Researcher: The target is the bacterial 33 kDa chaperonin, with this sequence: MAAVTTNLVAEAAARHKTTHTVTAALGRTLTGTLLLAAGVKELDRLTVQIDCNGPIGGITAEANGRGQVRGYVRNPRADAPLNAQGKFDVRAIVGEGTLYVTYESGFEIGLYREPYRGSVPLISGEIAEDFAYYLSKSEQIPSAVMLGVLVRARANGDHFIEAAGGIMIQIMPGADEQTVRALEESVKRTPQTTTLIRRGARPADLLQAALGDLRFELLEEREVEFACTCSHERALALISAMSLAEIRSMLEEDRGAVMTCHFCNTTYRVQERELAEILQRAEKEG

The starting minibinder is: ERLRPKLPEVVTLTWKNREGGKITLIFSYRFEEDERGVRRRYTLEYEEEDEEGRVVRRRRRSFFVDENELEFEDGFTEEEKRRIRKLLR

This is the structural model for those sequences.
């Protein structure tokens, strides 16, 4: 599996106004979650949570089986000095913690079936290695994971995402040792994912580079995007579930309310008229 | 099969009290794993501040979702439970 995620990472960074280093961390997590979700059915949802002690405070990403992903971090303004290689130090803002992966069947149609959840300790905090460790230990699927986000500064001080994407290779049961060793050597020789993407690589080109001389068949191509399911209607629905005292407080004390979705940072202003209608319906039902 | 609205999953709702202090309601969820298995726990965190930013009220309540059933912890009225159940339908 491979993906080019330049545009969706750019959208996430713009929505959350993340620092360069947080953009790298969130972008790697969004890309990894999207790759892991490639096998997830359209009505299912996969959630990746990184609970960690670094300045970033935590990372959450959610993907479905349709190529859509959303996510956020606790502290989008976290930062750290460049590492010894002169690159953004994702490990430094993540620190130590746990990576959780949760699968929910039928979630997209409102079924709340018992989730399946696995977890591993963070072994590096660089995220790609932590995903690979999760697959190897929790799902028992030895894997190679390469994730990259290349952030560039403009002359005006803004930044943009020049390249983002990833490669995830899972070793199926029954693969012989010679094939596994050949794959491991090919992965070691693969250029950085962002270098390939800067040069115009598409997902199939990324797979070819990682697999080397191993043959493959492209089974599916899918469009990917940053997408959230929040809406003004969901804001009104939440308010409708609150107590009458809380609804009255919003209407009578402020004549409005503001809802902010953490996944996409969209704000919804709830108007006085809308609150009055909600209160009227709730009093009639009550 | 009819699609129904999903709960807002991680949101902050903000308004002001009569004195200009900030009221915040955080609606969030976490997955919890225990001897009963993995469950989604929704939490409502209410916090009211006075005009000087001091917290004067705080209330935290939770419920679990398990196979489209709700298990409420203490602190919900029957009216609130009924309205929350409507959101899951």
């Amino acid at each position: 599996m491979a993906a080019v995620t330049t545009n969706l990472v750019a959208e996430a960074a713009a929505r959350h106004k993340t620092t360069h280093t947080v953009t790298a961390a969130l972008g790697r997590t969004l890309t990894g979650t999207l790759l892991l979700a490639a096998g997830v059915k359209e009505l299912d949802r996969l959630t990746v949570q990184i609970d960690c002690n670094g300045p970033i405070g935590g990372i959450t990403a959610e993907a479905n089986g349709r190529g859509q992903v959303r996510g956020y971090v606790r502290n989008p303004r976290a930062d750290a000095p460049l590492n010894a290689q002169g690159k953004f130090d994702v490990r430094a803002i993540v620190g130590e913690g746990t990576l959780y992966v949760t699968y929910e069947s039928g979630f997209e149609i409102g079924l709340y079936r018992e989730p399946y959840r696995g977890s591993v300790p963070l072994i590096s905090g660089e995220i790609a290695e932590d995903f690979a460790y999760y697959l190897s230990k929790s799902e028992q699927i030895p894997s190679a994971v390469m994730l990259g986000v290349l952030v560039r500064a403009r002359a005006n001080g803004d930044h943009f995402i020049e390249a983002a994407g990833g490669i995830m290779i899972q070793i199926m049961p029954g693969a012989d040792e010679q094939t596994v060793r050949a794959l491991e050597e090919s992965v070691k020789r693969t250029p950085q994912t962002t270098t390939l993407i800067r040069r115009g690589a598409r997902p199939a080109d990324l797979l070819q580079a990682a697999l080397g001389d191993l043959r493959f068949e492209l089974l599916e191509e899918r469009e990917v995007e940053f997408a959230c399911t929040c809406s003004h209607e969901r804001a009104l629905a939440l308010i409708s579930a609150m107590s009458l005292a809380e609804i009255r407080s919003m209407l009578e004390e402020d004549r409005g309310a503001v809802m902010t979705c953490h996944f996409c940072n969209t704000t919804y202003r709830v108007q006085e008229r809308e609150l009055a209608e909600i209160l009227q319906r709730a009093e009639k039902e009550g | 099969e009819r699609l129904r609205p999903k709960l807002p999953e991680v949101v902050t709702l903000t308004w002001k009290n009569r004195e200009g202090g900030k009221i915040t309601l955080i609606f969030s969820y976490r997955f919890e794993e225990d001897e009963r298995g993995v469950r989604r726990r929704y939490t409502l965190e209410y916090e009211e501040e006075d005009e000087e930013g001091r917290v004067v009220r705080r209330r935290r309540r939770s419920f679990f979702v398990d196979e489209n059933e709700l298990e409420f912890e203490d602190g919900f009225t029957e009216e609130e439970k009924r309205r929350i159940r409507k959101l899951l339908r």

Modeller: Every structure and change in binding here is predicted, not measured.

Researcher: In the first round, what is the impact of Glu67Gly+Asn68Tyr on binding strength?

Modeller: Predicted binding is about the same, so the starting design stays. The binder's Glu67 has a backbone hydrogen bond with target Tyr112 but sits near the like-charged target Glu114. Glycine gives up both, while the new Tyr68 rests against target Tyr112. These changes may offset each other.

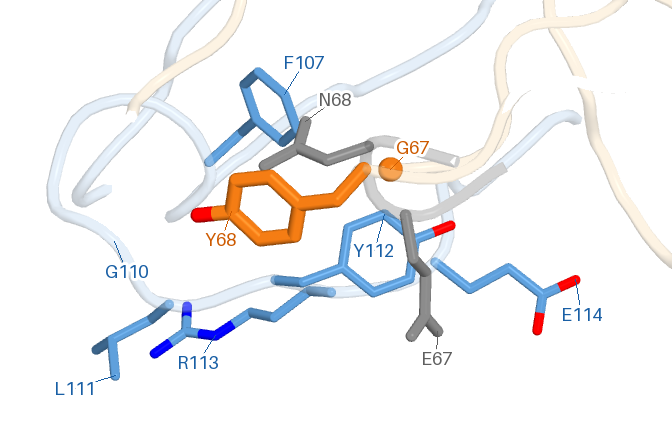
Glu67Gly+Asn68Tyr, with old side chains in gray, new ones in orange, and target residues including Tyr112 and Glu114 in blue. Here and below, any dashes link polar atoms that lie close in one sampled model; the text counts only contacts that most of the models share.

Researcher: Does Trp15Leu+Arg61Val make this a weaker binder?

Modeller: Yes, far weaker in the prediction. Trp15, on the binder's first strand, lies against target Met242, Ser249, Met250, Asp254 and Ala257 and hydrogen bonds to that serine. Binder Arg61 only grazes target Glu246. Losing the large ring is the likelier cause, but the variant can't be placed reliably, so its contacts are unknown.

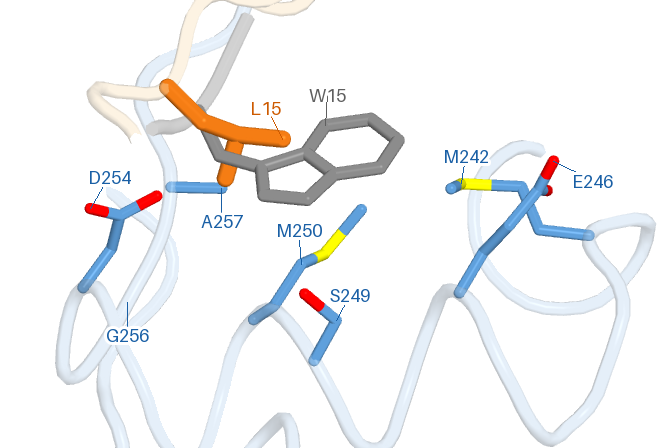
Trp15Leu beside target Met242, Ser249, Met250 and Asp254.

Researcher: Any binding benefit from Arg18Ser+Glu67Asp?

Modeller: No predicted benefit, no harm. Binder Ser18 keeps arginine's packing and backbone hydrogen bond with target Glu253. In another binder loop, Asp67 loses the backbone bond to target Tyr112 but still leans on that residue, which suggests the bond is dispensable.

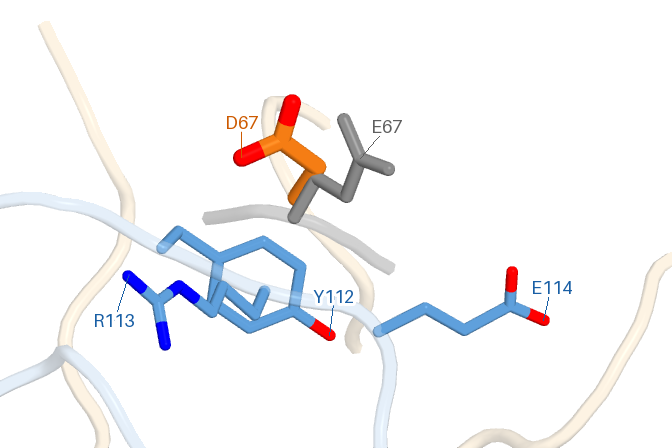
Glu67Asp near target Tyr112, Arg113 and Glu114.

Researcher: Assess whether Arg40Asn+Arg83Val damages binding.

Modeller: It does; modelled binding suffers. On the binder's third strand, Asn40 loses arginine's salt bridge with target Glu104 and contact with target Phe107. In the binder's helix, Arg83 hydrogen bonds to the target backbone at Ser240 and Met242. Valine's side chain can't do that, and touches only target Ala241. Either loss could be responsible.

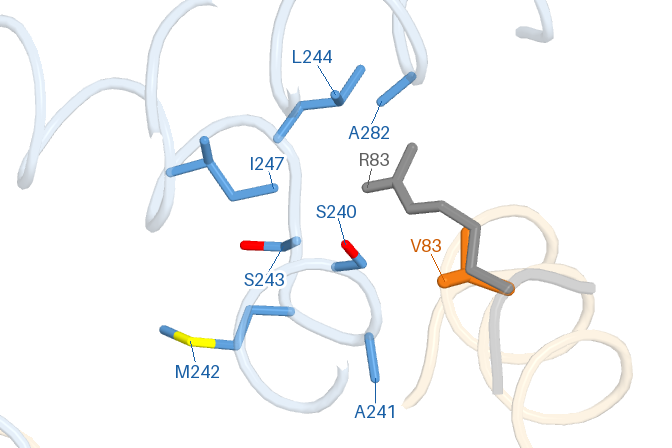
Arg83Val beside target Ser240, Ala241 and Met242.

Researcher: How does Val10Ala+Lys16Arg affect binding strength?

Modeller: Predicted strength increases, and this becomes the current lead. Binder Ala10 keeps valine's backbone bond with target His262 and its contact with target His262 and Phe263. Binder Arg16 keeps a backbone bond to target Asp254 and now also packs against it, while binder Pro8 gains contact with target Leu238. The added packing may help, though this round doesn't separate the replacements.

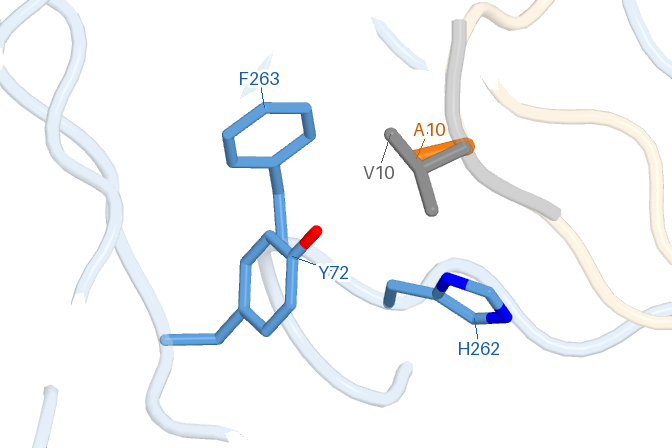
Val10Ala next to target His262 and Phe263.

Researcher: Does Ala10Ser+Val11Ala weaken the current lead?

Modeller: No, computed binding is essentially unchanged, and the pair isn't kept. The binder's Ser10 adds a side-chain hydrogen bond to target His262. Its Ala11 still touches target Met259 and gains a backbone bond to the same histidine. Losses elsewhere, including binder Glu9's salt bridge with target Arg45, may cancel those gains.

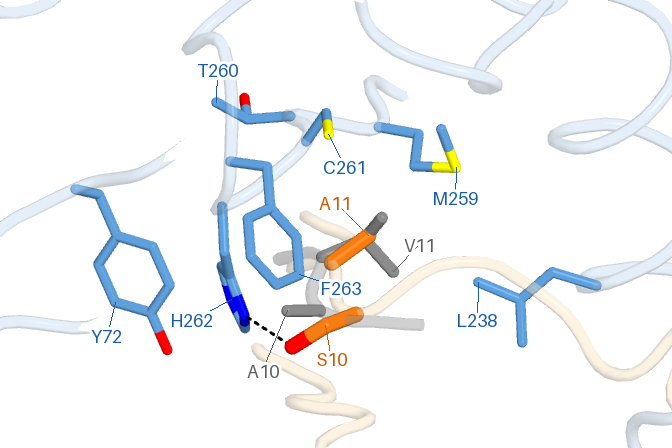
Ala10Ser+Val11Ala alongside target Met259, His262 and Phe263.

Researcher: Is there any benefit from Thr14Trp+Ile23Tyr?

Modeller: Neither benefit nor harm is predicted, so the current lead stands. Binder Trp14 keeps the backbone pairing with target Val258 and adds packing there. Binder Ile23 only brushes target Ser249, whereas Tyr23 hydrogen bonds to target Glu253. That glutamate loses its salt bridge with binder Arg18, so it may simply be trading partners.

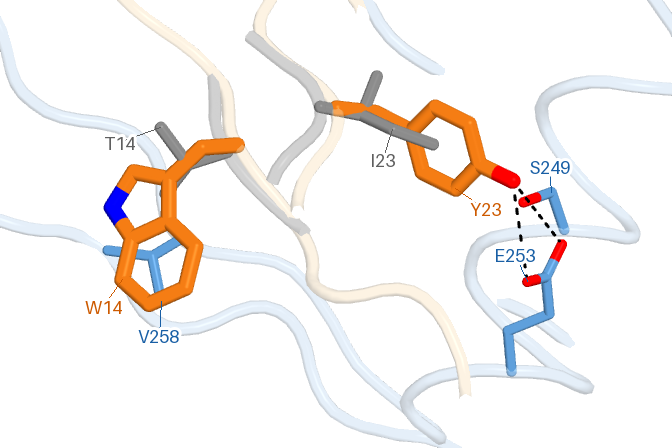
Thr14Trp+Ile23Tyr with target Ser249, Glu253 and Val258.

Researcher: Does Lys6Leu+Trp15Leu damage binding?

Modeller: It does; predicted binding suffers badly. Binder Leu15 reaches target Met250 and Ala257 but loses tryptophan's contacts with target Met242, Ser249 and Asp254. Leucine is probably too small for the site, and it has no ring NH to bond to the serine. Binder position 6 also loses contact with target Arg234, which may contribute.

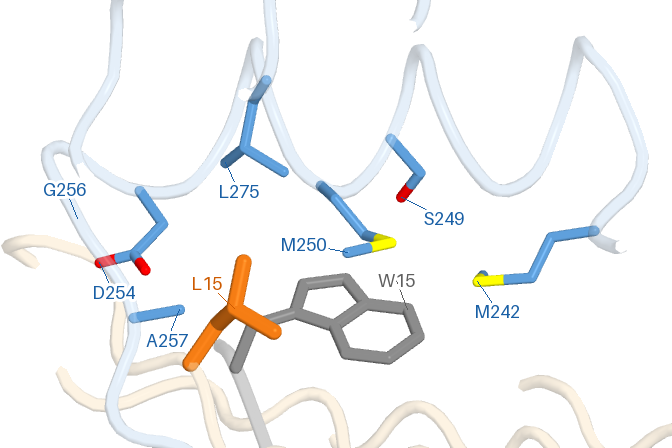
Trp15Leu among target Met242, Ser249, Met250 and Ala257.

Researcher: Identify the impact of Val11Asn+Thr12Gln.

Modeller: Computed binding strength decreases sharply, and the local contacts don't explain it. Binder Asn11 still touches target Met259, and binder Gln12 keeps the bonds to target Thr260 and His262. Valine and threonine are beta-branched and favor strands, so replacing them might loosen the binder's first strand. Since alanine is tolerated at 11, a polar amide against methionine is the more plausible problem at that position.

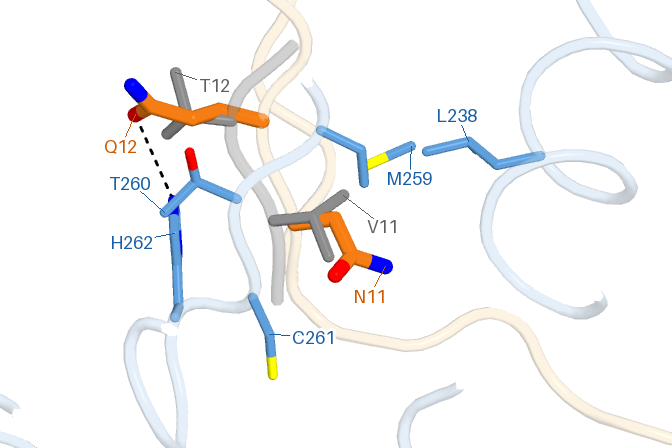
Val11Asn+Thr12Gln along target Met259, Thr260 and His262.

Researcher: Is the binder weaker with Thr12Met+Asn68Met?

Modeller: Yes, it is predicted to be weaker. Binder Met12 keeps the backbone pairing with target Thr260 but, lacking threonine's hydroxyl, loses the hydrogen bond to target His262. Binder position 68 loses only a glancing contact with target Tyr112. I suspect position 12, although the salt bridge from binder Arg18 to target Glu253 also goes.

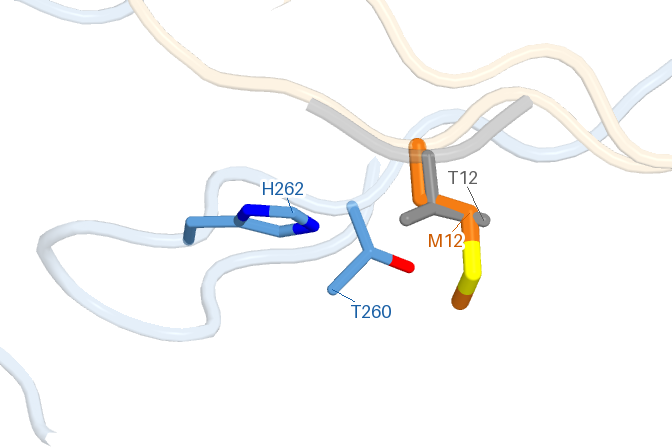
Thr12Met beside target Thr260 and His262.

Researcher: Does Lys6Pro+Ala10Gly bring any benefit?

Modeller: No benefit and no harm in the prediction, so it isn't carried forward. Where binder Lys6 lies against target Arg234, Pro6 makes a backbone bond to it and rests on target Phe107. Binder Gly10 keeps its backbone pairing with target His262 but loses the packing there and on target Phe263. New backbone bonds from binder loops to target Gly110 and Tyr112 may compensate.

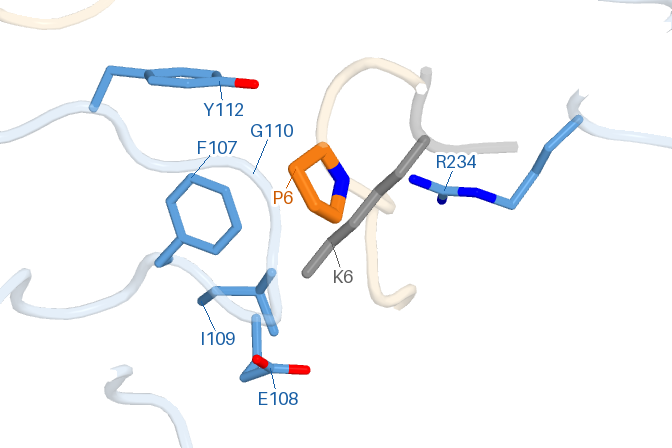
Lys6Pro near target Phe107, Tyr112 and Arg234.

Researcher: Assess whether Pro8Lys+Phe27Tyr harms binding.

Modeller: It doesn't; modelled binding is stable, and the current lead stays. Binder Lys8 exchanges proline's contacts with target Arg234 and Leu238 for contacts with target Arg70 and Phe107 and a salt bridge with target Glu108. Binder Glu9 loses its bridges to target Arg45 and Arg70, perhaps evening things out. Either ring at binder position 27 sits against target Leu238.

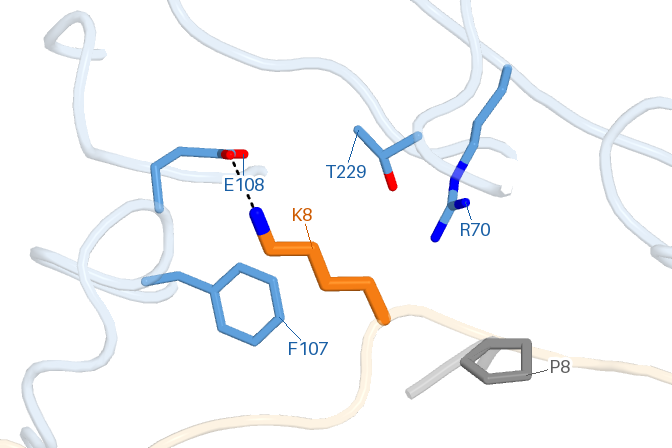
Pro8Lys, with the old binder laid onto the new pose, near target Arg70, Phe107 and Glu108.

Researcher: What does Lys6His+Leu7Phe do to binding strength?

Modeller: Predicted strength increases, making this the current lead. Binder position 6 moves from target Arg234 to target Phe107. Binder Phe7 lies against target Arg234 and Leu238, where leucine touches target Ala237 and Leu238. Rings pack well against other rings and against arginine, and removing a lysine from beside arginine may ease repulsion. Neighboring loop contacts shift too, so the credit can't be assigned.

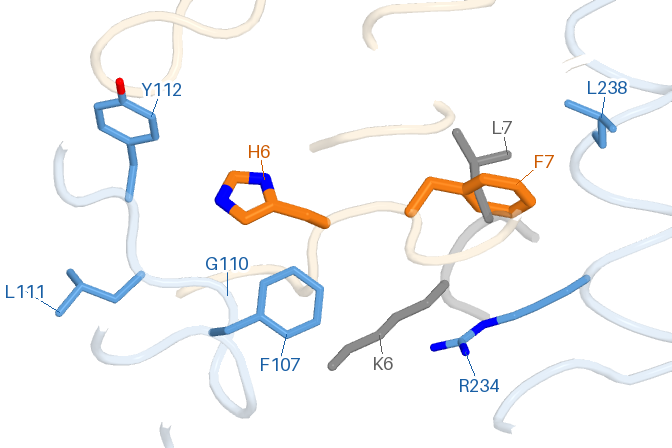
Lys6His+Leu7Phe, with the old binder laid onto the new pose, near target Phe107, Arg234 and Leu238.

Researcher: Does Trp15Leu+Arg18Lys make it a weaker binder?

Modeller: Yes, computed binding is much weaker. Binder Leu15 touches only target Met250, giving up target Ser249, Asp254 and Ala257. Binder Lys18 keeps the backbone bond to target Glu253 but loses the salt bridge. Trp15Leu never appears alone, yet a large drop with three different partners points strongly to the tryptophan.

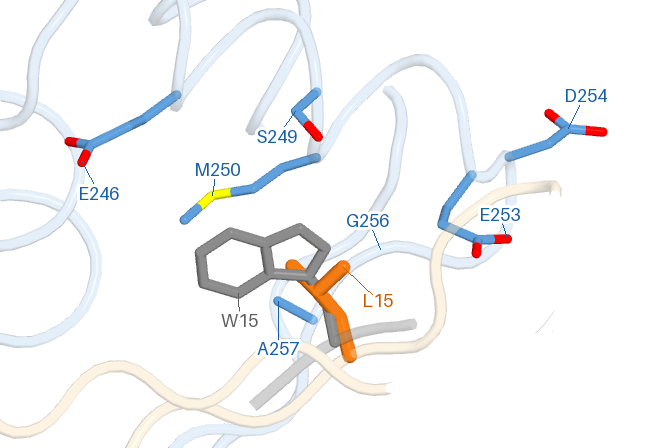
Trp15Leu with target Ser249, Met250, Asp254 and Ala257.

Researcher: Any binding benefit from Glu9Pro+Val11Ala?

Modeller: Yes, a predicted benefit, and both replacements join the current lead. Binder Glu9 has polar contacts that include salt bridges with target Arg70 and Arg234. Pro9 instead settles against the hydrophobic target Leu238 and Met259, and may stiffen the loop entering the first strand. Binder Ala11 keeps valine's contacts, so proline is the likelier contributor, though it isn't isolated.

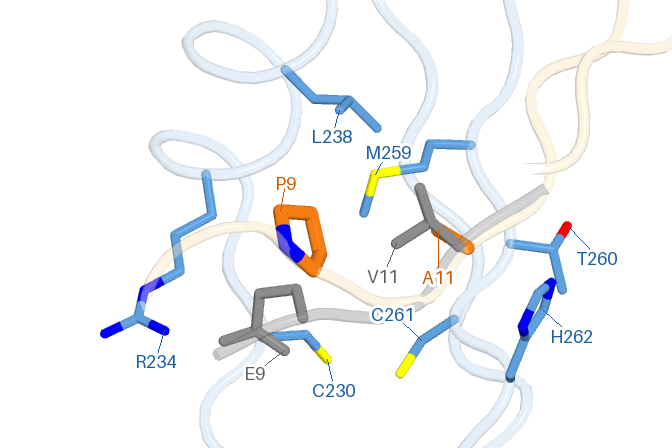
Glu9Pro+Val11Ala beside target Arg234, Leu238 and Met259.

Researcher: Is Arg16Asn+Leu87Val damaging to binding?

Modeller: It is; predicted binding falls steeply. In the binder's helix, Leu87 touches target Ala237, Leu238 and Ala241, while the shorter valine reaches only the alanines. Binder Asn16 keeps arginine's contacts with target Asp254 but removes a positive charge beside that acid. Both could matter, as could the lost hydrogen bond from binder His6 to target Arg45.

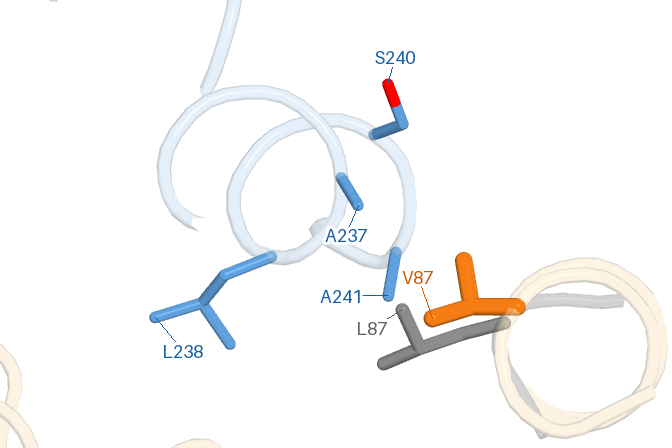
Leu87Val facing target Ala237, Leu238 and Ala241.

Researcher: What is the impact of Phe7Leu+Arg16Lys?

Modeller: Modelled binding strength decreases greatly. Both replacements restore starting residues. Binder Leu7 and Lys16 keep their backbone bonds to target Arg234 and Asp254, respectively, but neither packs against its partner any longer. Binder His6 again loses its bond to target Arg45. The broad, flat groups of phenylalanine and arginine may supply contact that these similar residues can't.

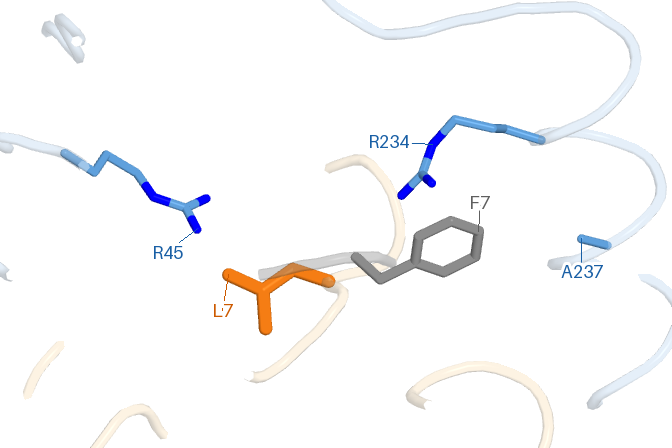
Phe7Leu near target Arg45, Arg234 and Ala237.

Researcher: Which design is best overall?

Modeller: The current lead, carrying Lys6His+Leu7Phe+Glu9Pro+Val10Ala+Val11Ala+Lys16Arg. It is predicted to bind far better than the starting design, and its interface is modelled with confidence. Its sequence is: ERLRPHFPPAATLTWRNREGGKITLIFSYRFEEDERGVRRRYTLEYEEEDEEGRVVRRRRRSFFVDENELEFEDGFTEEEKRRIRKLLR

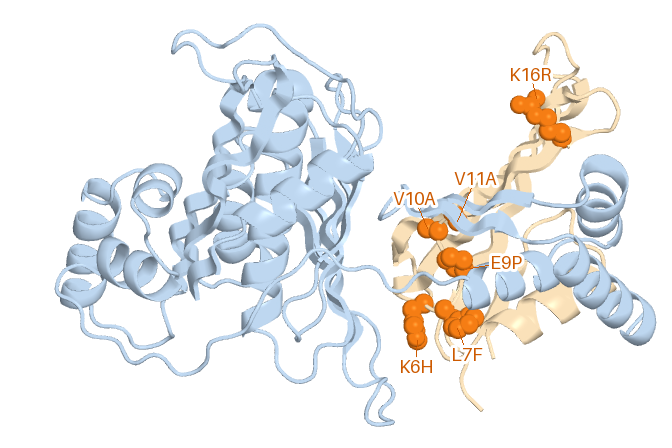
The whole final complex, with the target in pale blue, the binder in pale orange, and side chains that differ from the start as orange spheres.

Researcher: What does this target want from a binder?

Modeller: The predictions favor a binder whose backbone at positions 10, 12 and 14 pairs with target His262, Thr260 and Val258. Small side chains suffice at binder positions 10 and 11, threonine suits 12, and 14 has room for bulk. Binder Trp15 appears to be the anchor, covering target Met250 and its neighbors and bonding to target Ser249. Next to it, arginine is favored at 16, against target Asp254.

In the binder's preceding loop, the favored combination is His6 against target Phe107, Phe7 against target Arg234, and Pro9 against target Leu238 and Met259. The predictions also support keeping binder Arg40 for its salt bridge with target Glu104, binder Arg83 for bonding to the target backbone at Met242, and binder Leu87 for its reach to target Leu238.

They argue against shrinking binder positions 15 or 87, putting polar amides at 11 and 12 together, removing the hydroxyl at 12, or returning 7 and 16 to leucine and lysine. Extra polar contacts bring little predicted gain when others are lost in exchange. Because every replacement comes in a pair, each preference at a single position remains an inference.